Engineering an antibody Fv against a phage tail assembly protein

The target is a phage tail assembly protein from Actinomycetes, or possibly one domain of it. Its binding site is mostly helical and mixes hydrophobic side chains with charged ones.

Target sequence: MATSKKTHKDHLPADGENLVIETAAGDVSIPRFKPKAGLIRKNRHLSEMDLMFTMLEHFADDEALSVIDELGPEDLADFFKQWQELSGANLGE

Starting antibody Fv: VH: EVQLQQSGAELVKPGASVKLSCTASGFTSDFYFMHWVKQRPEQGLEWIGRIDPIVNDTKYDPKFQGKATITADTSSNSAYLQLSSLTSEDTAVYYCSRFELMDQIEYWGQGTLVTVSA VL: DIQMTQSPSSLSASLGGKVTITCKASQDIGGHIAWYQHKPGKGPRLLIHYLAFRQPGIPSRFSGSGSGRDYSFSISNLEPEDIATYYCLQKYGANTFGGGTKLEIK

Computed backbone of the complex, before any changes:
């Protein structure tokens, strides 16, 4: 089994490749958080938090979700923060 | 700095309409809901509704159906609350609020006092 | 629409003590609840959302719990700055605030 390396802001993976985020329950491999308008439109009836979890489930595979499901509230909030921050960072351009 | 700036206090007559504004600055995520909340000293907080500006989707508390209209202008980073057919029951402070996904903090405007007086 | 019954409407407690505020929803809201602090002359402040997720900078002495229709919010180790009115907000449907709880500290 290949080990994953944690993603850093100054060394981002190529577009289309997953970020690797370290959490208290293990590493999470997940695409950048860049939802397209269609995902938001199709789910416009949801509350903000339900929309956040719907988007999480859209991007995360079952392995990622299994790690995320083990996080307590503070660790989960930290995961969302890292995911959004790393997704907004640009490659060293 | 991240902030929501609301328009100034309004003194209006019964039966008129008023349009309040809320302008965002310093936010990094383009994905958000803008909420409006009514506060009267003796009645507490009441949620009016919210808009998702990306898809122009609104949701209202049934008590405010027909009273409130929420709109947004993404080019000016602003949301608006229009109150129609004003009565003394509409005298209140009105707040806008927005959750910033990138820092997980909910931000609130400073509030706008609307006074409905004959 | 979903109604929220918040209890008590007011309470008084000692510094260093613990208080618990409850909200009962008219239907199952699946943990879609938030808790707010409101002080005179200031806007409301979100403390906890989605049942138990504390906002950044909110100390762990603030906590939320519950399920179904029944939810609780607790403040332990009370400090003078905790004097405020507290509100629950259901976020399952169109949002609804509870009636509020005025907290005094002696």
């Amino acid at each position: 089994m290949a080990t994953s390396k944690k993603t850093h802001k100054d060394h981002l993976p190529a577009d289309g490749e997953n970020l690797v985020i370290e959490t208290a329950a293990g590493d999470v491999s997940i695409p950048r958080f860049k939802p397209k308008a269609g995902l938001i439109r199709k789910n416009r009836h949801l509350s903000e938090m339900d929309l956040m979890f719907t988007m999480l489930e859209h991007f995360a595979d079952d392995e990622a979700l299994s790690v995320i499901d083990e996080l307590g509230p503070e660790d989960l909030a930290d995961f969302f923060k890292q995911w959004q921050e790393l997704s907004g960072a640009n490659l060293g351009e | 700095e991240v902030q929501l700036q609301q328009s100034g206090a309004e003194l209006v007559k019964p039966g008129a309409s008023v349009k309040l504004s809320c302008t965002a600055s310093g936010f990094t995520s383009d994905f958000y809901f803008m909420h409006w909340v009514k506060q009267r000293p003796e009645q507490g907080l009441e949620w009016i509704g919210r808009i998702d500006p990306i898809v122009n989707d609104t949701k209202y508390d049934p008590k405010f159906q027909g009273k409130a209209t929420i709109t947004a202008d993404t080019s000016s980073n602003s949301a608006y609350l229009q109150l129609s057919s004003l009565t003394s029951e509409d005298t209140a402070v009105y707040y806008c609020s927005r959750f910033e996904l990138m820092d997980q903090i909910e931000y609130w405007g400073q509030g706008t006092l609307v006074t409905v007086s004959a | 629409d979903i109604q929220m019954t918040q209890s008590p409407s007011s309470l008084s407690a000692s510094l260093g003590g613990k208080v618990t505020i409850t909200c009962k929803a008219s239907q199952d809201i699946g943990g879609h609840i938030a808790w707010y602090q409101h002080k005179p002359g200031k806007g409301p402040r979100l403390l906890i959302h989605y049942l138990a997720f504390r906002q950044p900078g909110i100390p762990s002495r603030f906590s939320g719990s519950g399920s179904g229709r029944d939810y609780s919010f607790s403040i332990s180790n009370l400090e003078p700055e905790d004097i405020a009115t507290y509100y629950c907000l259901q976020k399952y449907g169109a949002n609804t605030f509870g009636g509020g709880t005025k907290l005094e500290i002696k």

Residues are numbered sequentially along each chain, not by an antibody scheme. All structures and binding effects here are model predictions, and experiments might show otherwise.

At the start, heavy-chain Phe33 and His35 meet target Glu48, while CDR-H3 reaches target Met52, Phe80 and Gln84. The light chain covers target Met49 and its surroundings. Each mutant is made from, and compared with, the best design so far, called the incumbent.

The first mutant, heavy-chain D103Y in CDR-H3, is expected to be a much stronger binder. The aspartate has no steady contact with the target, whereas the tyrosine lies against target Lys81, Gln84 and Glu85. Nearby heavy-chain Phe99, Met102 and Gln104 also gain contacts. A broad ring probably covers this helix better than a short carboxylate, and it removes a negative charge near target Glu85. This mutant becomes the incumbent.

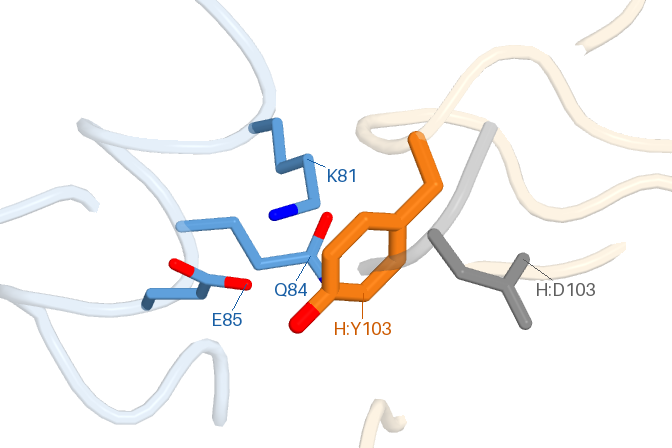
Heavy-chain D103Y, with the old side chain in gray, the new one in orange, and target Lys81, Gln84 and Glu85 in blue. In every panel, a dashed line is a polar contact in that particular model; a bond that most other predictions lack is treated as absent in the text.

Light-chain F53M/A94V, in CDR-L2 and CDR-L3, is expected to help. Met53 keeps the phenylalanine's contacts with target Pro73 and Leu76 but gives up target Met49, and neighboring light-chain Arg54 now reaches target Glu74. Neither alanine nor valine at position 94 steadily touches the target. A flexible methionine may let CDR-L2 settle more comfortably, although the two mutations are not separated. Both are carried forward.

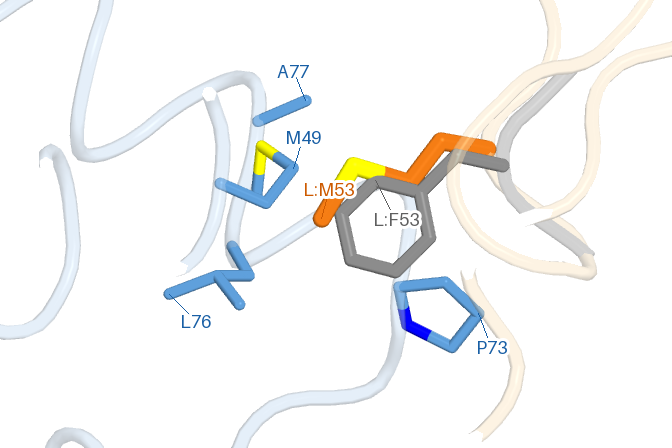
Light-chain F53M with target Met49, Pro73, Leu76 and Ala77.

Heavy-chain F33I/light-chain G31K, which alters the first CDR of each chain, is far inferior by the score. Ile33 still touches target Glu48, and Lys31, like the glycine, finds no steady partner. Contacts lapse elsewhere, including that of heavy-chain Leu101 with target Met52. This pair alone cannot show which mutation is responsible, and neither is kept.

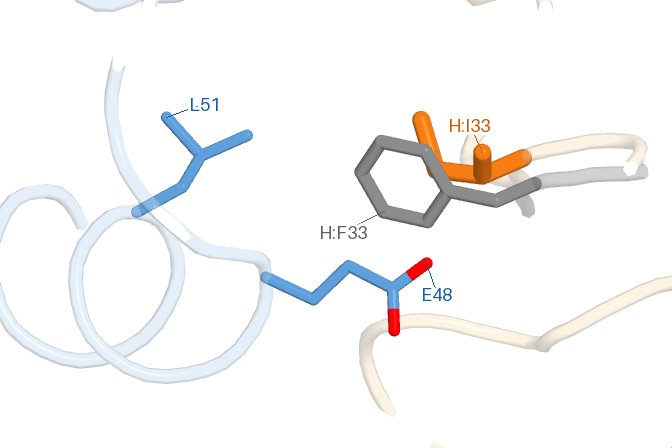
Heavy-chain F33I, from the double mutant, with target Glu48 and Leu51.

On its own, heavy-chain F33I is predicted to destabilize the complex greatly, so the light-chain lysine is not needed to explain the previous result. Isoleucine retains target Glu48, but heavy-chain Leu101 shifts from target Met52 to Leu51, and heavy-chain Tyr103 loses target Lys81. The flat phenyl ring may support CDR-H3 in a way that a branched side chain cannot.

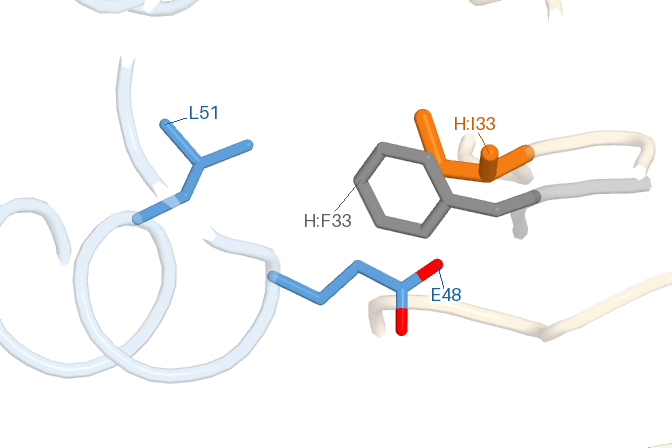
Heavy-chain F33I alone, beside target Glu48 and Leu51.

Heavy-chain F99V, at the base of CDR-H3, is expected to hurt badly. Both residues contact target Glu48, yet with valine, heavy-chain Leu101 and Met102 both lose target Met52. The larger ring seems to position the rest of the loop. A mutation can thus preserve its own contact while disturbing those of its neighbors. The incumbent stands.

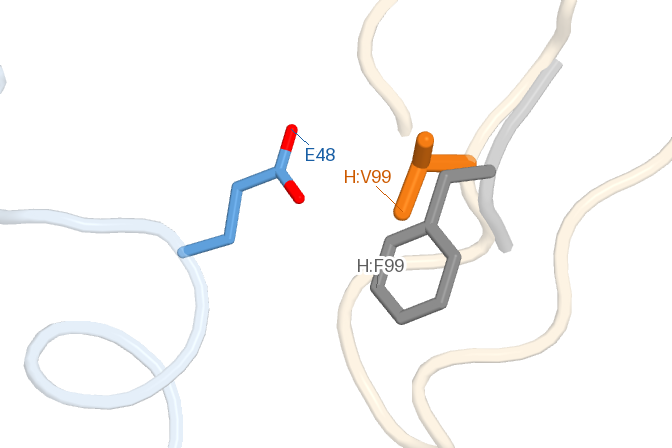
Heavy-chain F99V next to target Glu48.

Light-chain Y50N in CDR-L2 is expected to give a much weaker binder. The tyrosine rests against target Met49 and Phe53, while the mutant cannot be placed reliably on the target, leaving its contacts unknown. A small polar amide is presumably a poor substitute for a ring on this hydrophobic patch.

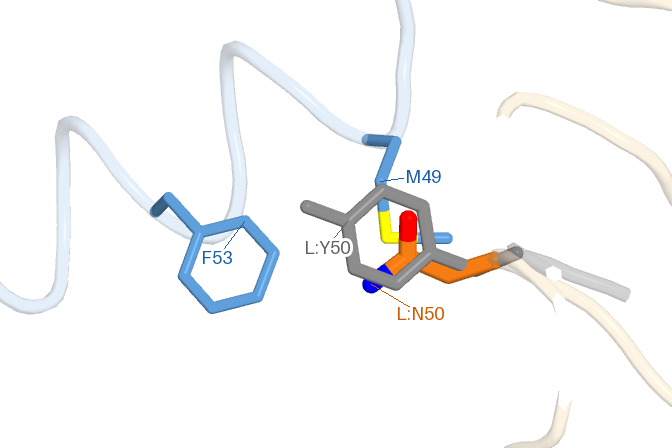
Light-chain Y50N with target Met49 and Phe53.

By the score, heavy-chain F99R/light-chain H32K is far inferior. In the incumbent, Phe99 touches target Glu48, and His32 in CDR-L1 hydrogen-bonds to target Ser47 and Asp50. Positive charges might seem suited to these acidic residues, but the mutant yields no dependable binding arrangement. Ring shape and hydrogen-bond geometry may matter more here than opposite charge.

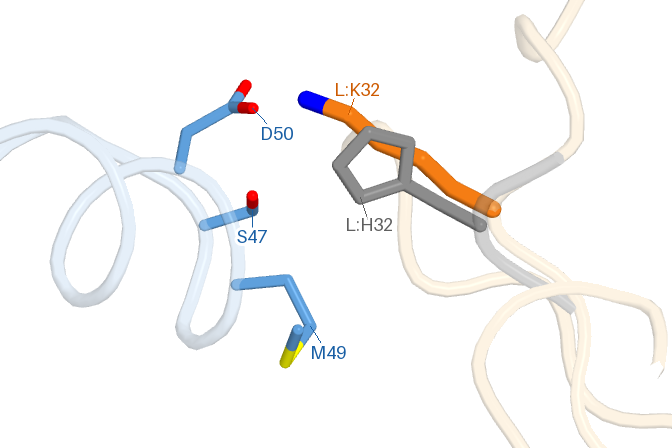
Light-chain H32K, superimposed on the incumbent's pose, with target Ser47, Met49 and Asp50.

Heavy-chain D52L in CDR-H2 is predicted to stabilize the complex. The aspartate only grazes target Ile40, whereas leucine lies against target Arg44. Heavy-chain Phe33 and Leu101 both gain target Leu51, and heavy-chain Arg50 replaces Lys59 as hydrogen-bond partner to the backbone of target Arg44. Arginine has a hydrocarbon stem beneath its charged tip, which plausibly makes leucine a good neighbor. This mutant is the new incumbent.

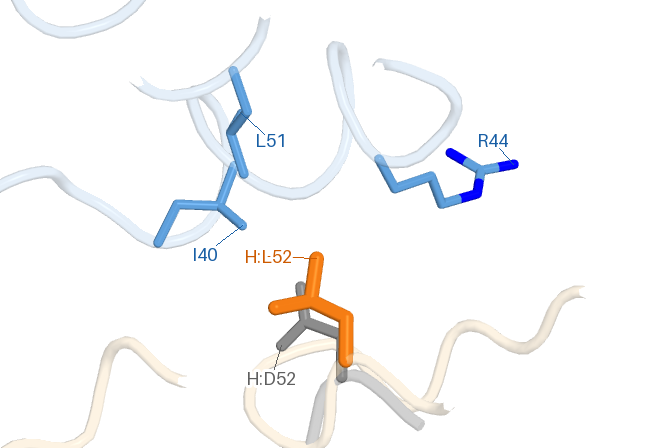
Heavy-chain D52L among target Ile40, Arg44 and Leu51.

Heavy-chain F31L in CDR-H1 is about level with the incumbent by the score. The phenylalanine contacts target Phe33, Pro35 and Ile40. Leucine keeps the first and trades the others for target Met55 and Leu91, so one hydrophobic arrangement appears to substitute for another. The incumbent retains its phenylalanine.

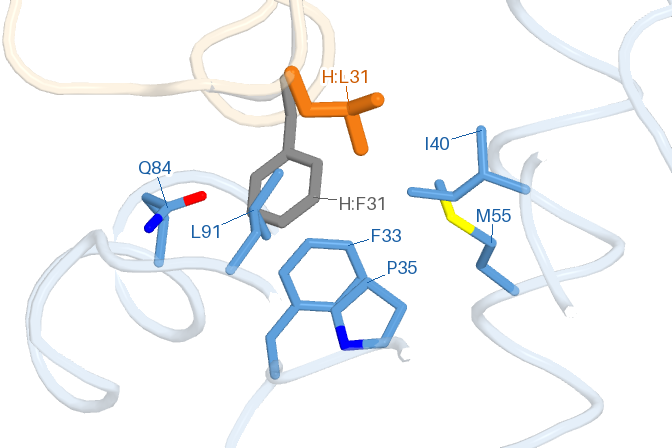
Heavy-chain F31L with target Phe33, Pro35, Ile40, Met55 and Leu91.

Heavy-chain L52R/L101S is expected to hurt severely. It replaces the CDR-H2 leucine beside target Arg44 and the CDR-H3 leucine nestled among target Glu48, Leu51, Met52 and Met55. The mutant's position on the target is uncertain. Repulsion between arginines and loss of hydrophobic filling are both plausible causes, and their shares cannot be separated.

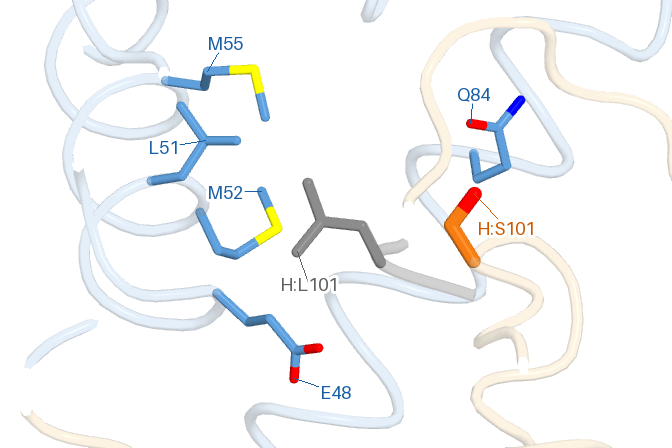
Heavy-chain L101S, overlaid on the incumbent's pose, with target Glu48, Leu51, Met52 and Met55.

With light-chain M53W, the antibody is expected to be a weaker binder. Tryptophan keeps the methionine's contacts with target Pro73, Leu76 and Ala77 and adds target Met49, but heavy-chain Gln104 loses target Ala77 and Phe80. The bulky ring may crowd the place where CDR-L2 and CDR-H3 meet the target, a reading consistent with the earlier move away from phenylalanine. Methionine stays.

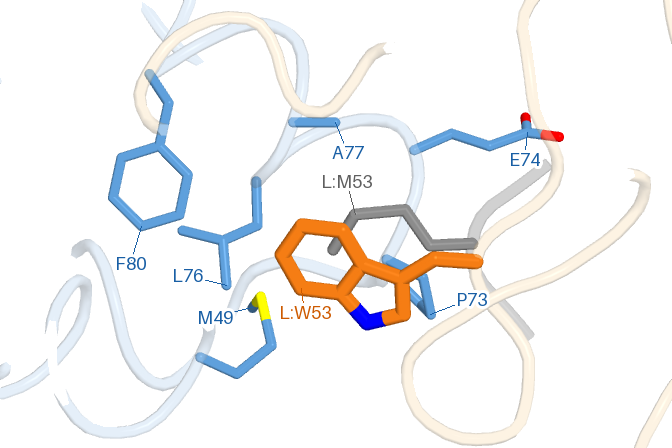
Light-chain M53W with target Met49, Pro73, Leu76, Ala77 and Phe80.

The framework mutation light-chain H49Y is inferior by the score. Histidine only brushes target Met49, and tyrosine makes fuller contact. However, light-chain Arg54 loses its backbone hydrogen bond to target Glu74, and heavy-chain Gln104 loses target Ala77. Here too, added bulk seems to gain a local contact at the expense of the surrounding fit.

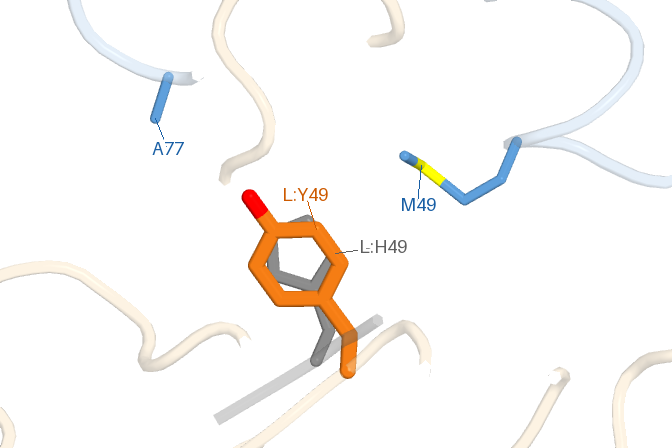
Light-chain H49Y beside target Met49 and Ala77.

Heavy-chain K59W/light-chain H32K is predicted to destabilize the complex markedly. Lys59 in CDR-H2 lies against target His45 and hydrogen-bonds to its backbone, while tryptophan scarcely reaches it. Light-chain Lys32 forms a salt bridge with target Asp50 in place of the histidine's hydrogen bonds to target Ser47 and Asp50. Either mutation could be costly, and the new salt bridge does not rescue the pair.

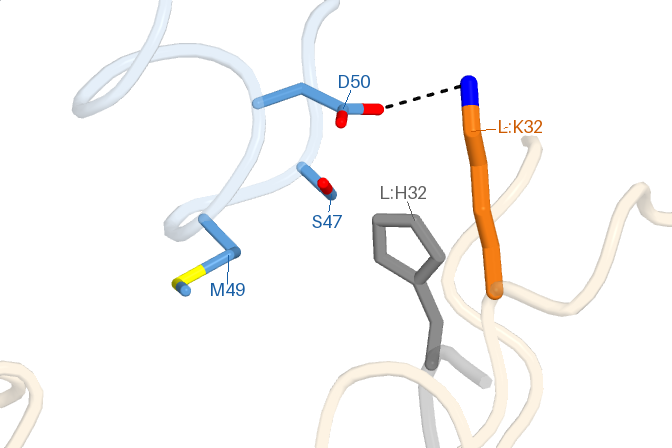
Light-chain H32K with target Ser47, Met49 and Asp50.

A much weaker binder is expected from heavy-chain F33A/Y103K. Alanine hardly reaches target Glu48 and loses target Leu51. Lysine still contacts target Gln84, with a backbone hydrogen bond, but does not span target Lys81 and Glu85 as tyrosine does. Removing both rings probably leaves two separate patches poorly covered, and the incumbent is unchanged.

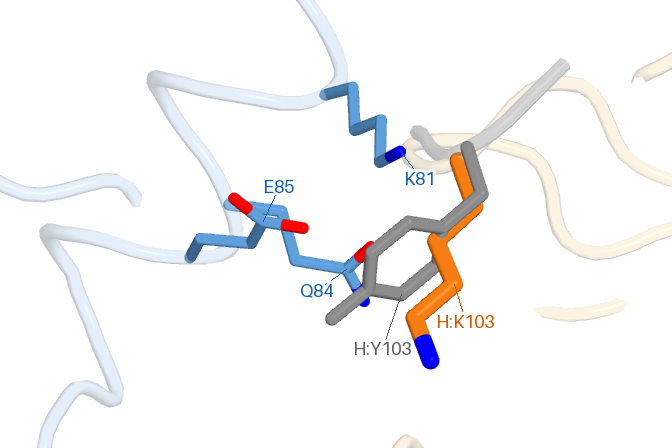
Heavy-chain Y103K with target Lys81, Gln84 and Glu85.

Light-chain Y50F is expected to make little difference. Phenylalanine sits against target Met49 and Phe53 just as tyrosine does. Set beside the asparagine mutant, this suggests that the ring does the work and the hydroxyl is dispensable. Tyrosine remains in the incumbent.

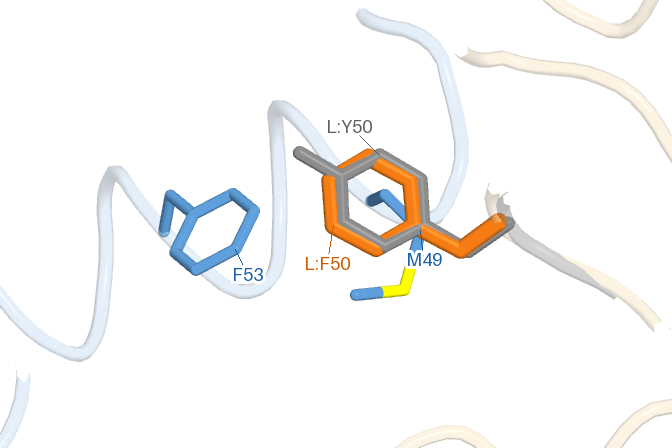
Light-chain Y50F beside target Met49 and Phe53.

Heavy-chain F31N/L101Y is greatly inferior by the score. Asn31 keeps target Phe33 and hydrogen-bonds to target Gln84, but loses target Pro35 and Ile40. Tyr101, although larger than leucine, makes only glancing contacts, including those with target Leu51 and Met52. The ring may not fit the space that leucine fills, but the polar residue at position 31 could also contribute.

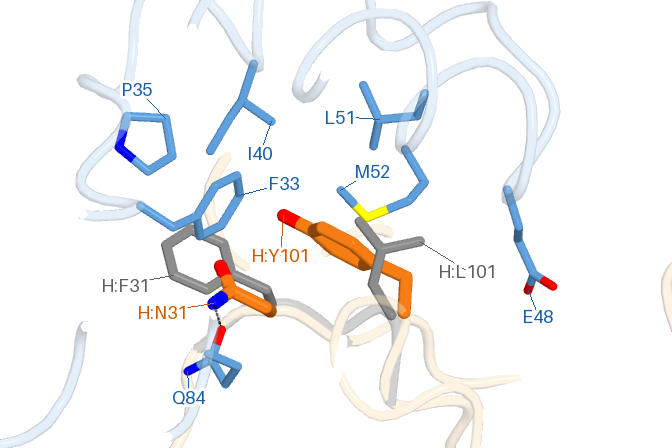
Heavy-chain F31N/L101Y with target Phe33, Pro35, Ile40, Leu51, Met52 and Gln84.

Heavy-chain F33S/F99A is predicted to destabilize the complex substantially. Both phenylalanines contact target Glu48 in the incumbent. Serine offers it a hydrogen bond, but alanine is almost out of reach, and heavy-chain Leu101 loses target Leu51 and Met52. As with the single mutations at these positions, removing the rings appears to loosen the adjacent hydrophobic packing.

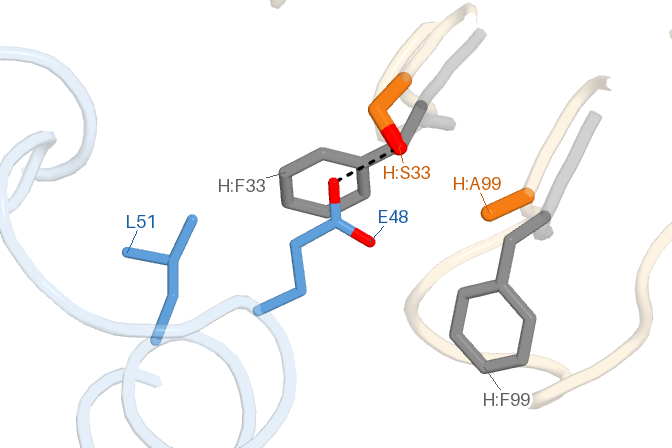
Heavy-chain F33S/F99A with target Glu48 and Leu51.

Heavy-chain L52I/Y103N is expected to hurt. Isoleucine preserves the contact with target Arg44, but heavy-chain Ile54 loses target Ile40 and heavy-chain Lys59 loses target His45. Asn103 touches and hydrogen-bonds to target Gln84 without covering Lys81 or Glu85. A shifted CDR-H2, a smaller footprint at position 103, or both may account for the result.

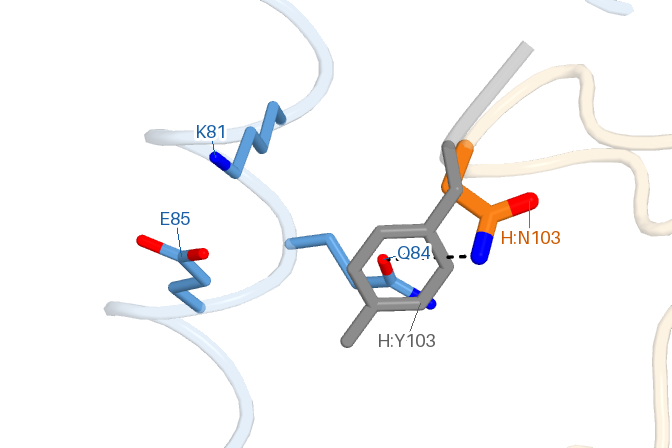
Heavy-chain Y103N with target Lys81, Gln84 and Glu85.

The best design overall is therefore the incumbent carrying heavy-chain D52L/D103Y and light-chain F53M/A94V. It is far superior to the starting antibody by the score, and its interface is predicted with confidence.

Final sequence: VH: EVQLQQSGAELVKPGASVKLSCTASGFTSDFYFMHWVKQRPEQGLEWIGRILPIVNDTKYDPKFQGKATITADTSSNSAYLQLSSLTSEDTAVYYCSRFELMYQIEYWGQGTLVTVSA VL: DIQMTQSPSSLSASLGGKVTITCKASQDIGGHIAWYQHKPGKGPRLLIHYLAMRQPGIPSRFSGSGSGRDYSFSISNLEPEDIATYYCLQKYGVNTFGGGTKLEIK

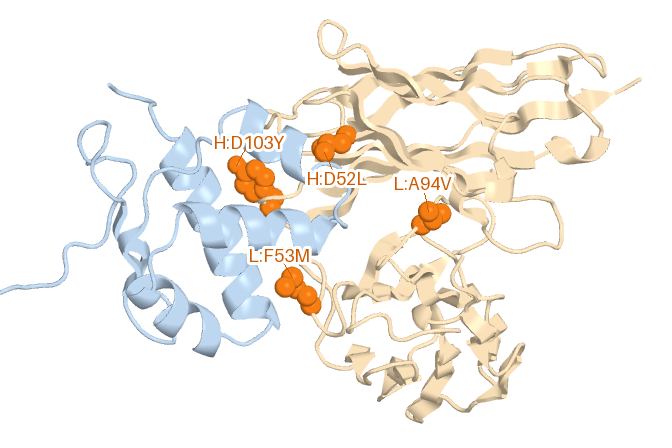
The final complex, with the target in pale blue, the antibody in pale orange, and side chains that differ from the start as orange spheres.

Against this target, the predictions favor an interface built around target Glu48 and the hydrophobic residues that follow it. Phenylalanines at heavy-chain positions 33 and 99 contact that glutamate, while heavy-chain His35 and light-chain Lys91 supply a hydrogen bond and a salt bridge. Heavy-chain position 103 favors tyrosine across target Lys81, Gln84 and Glu85, and position 52 favors leucine against target Arg44. Light-chain position 50 calls for an aromatic ring over target Met49 and Phe53, and heavy-chain position 31 accepts either phenylalanine or leucine. Methionine is preferred to tryptophan at light-chain position 53. Heavy-chain Leu101 and Lys59 and light-chain His32 also seem worth keeping, although the evidence for them comes only from double mutants.

The predictions disfavor replacing the central rings with smaller side chains and adding bulk at light-chain positions 49 and 53. They also count against trading a well-fitted side chain for an isolated hydrogen bond or salt bridge. A new contact is most promising when the packing around it survives.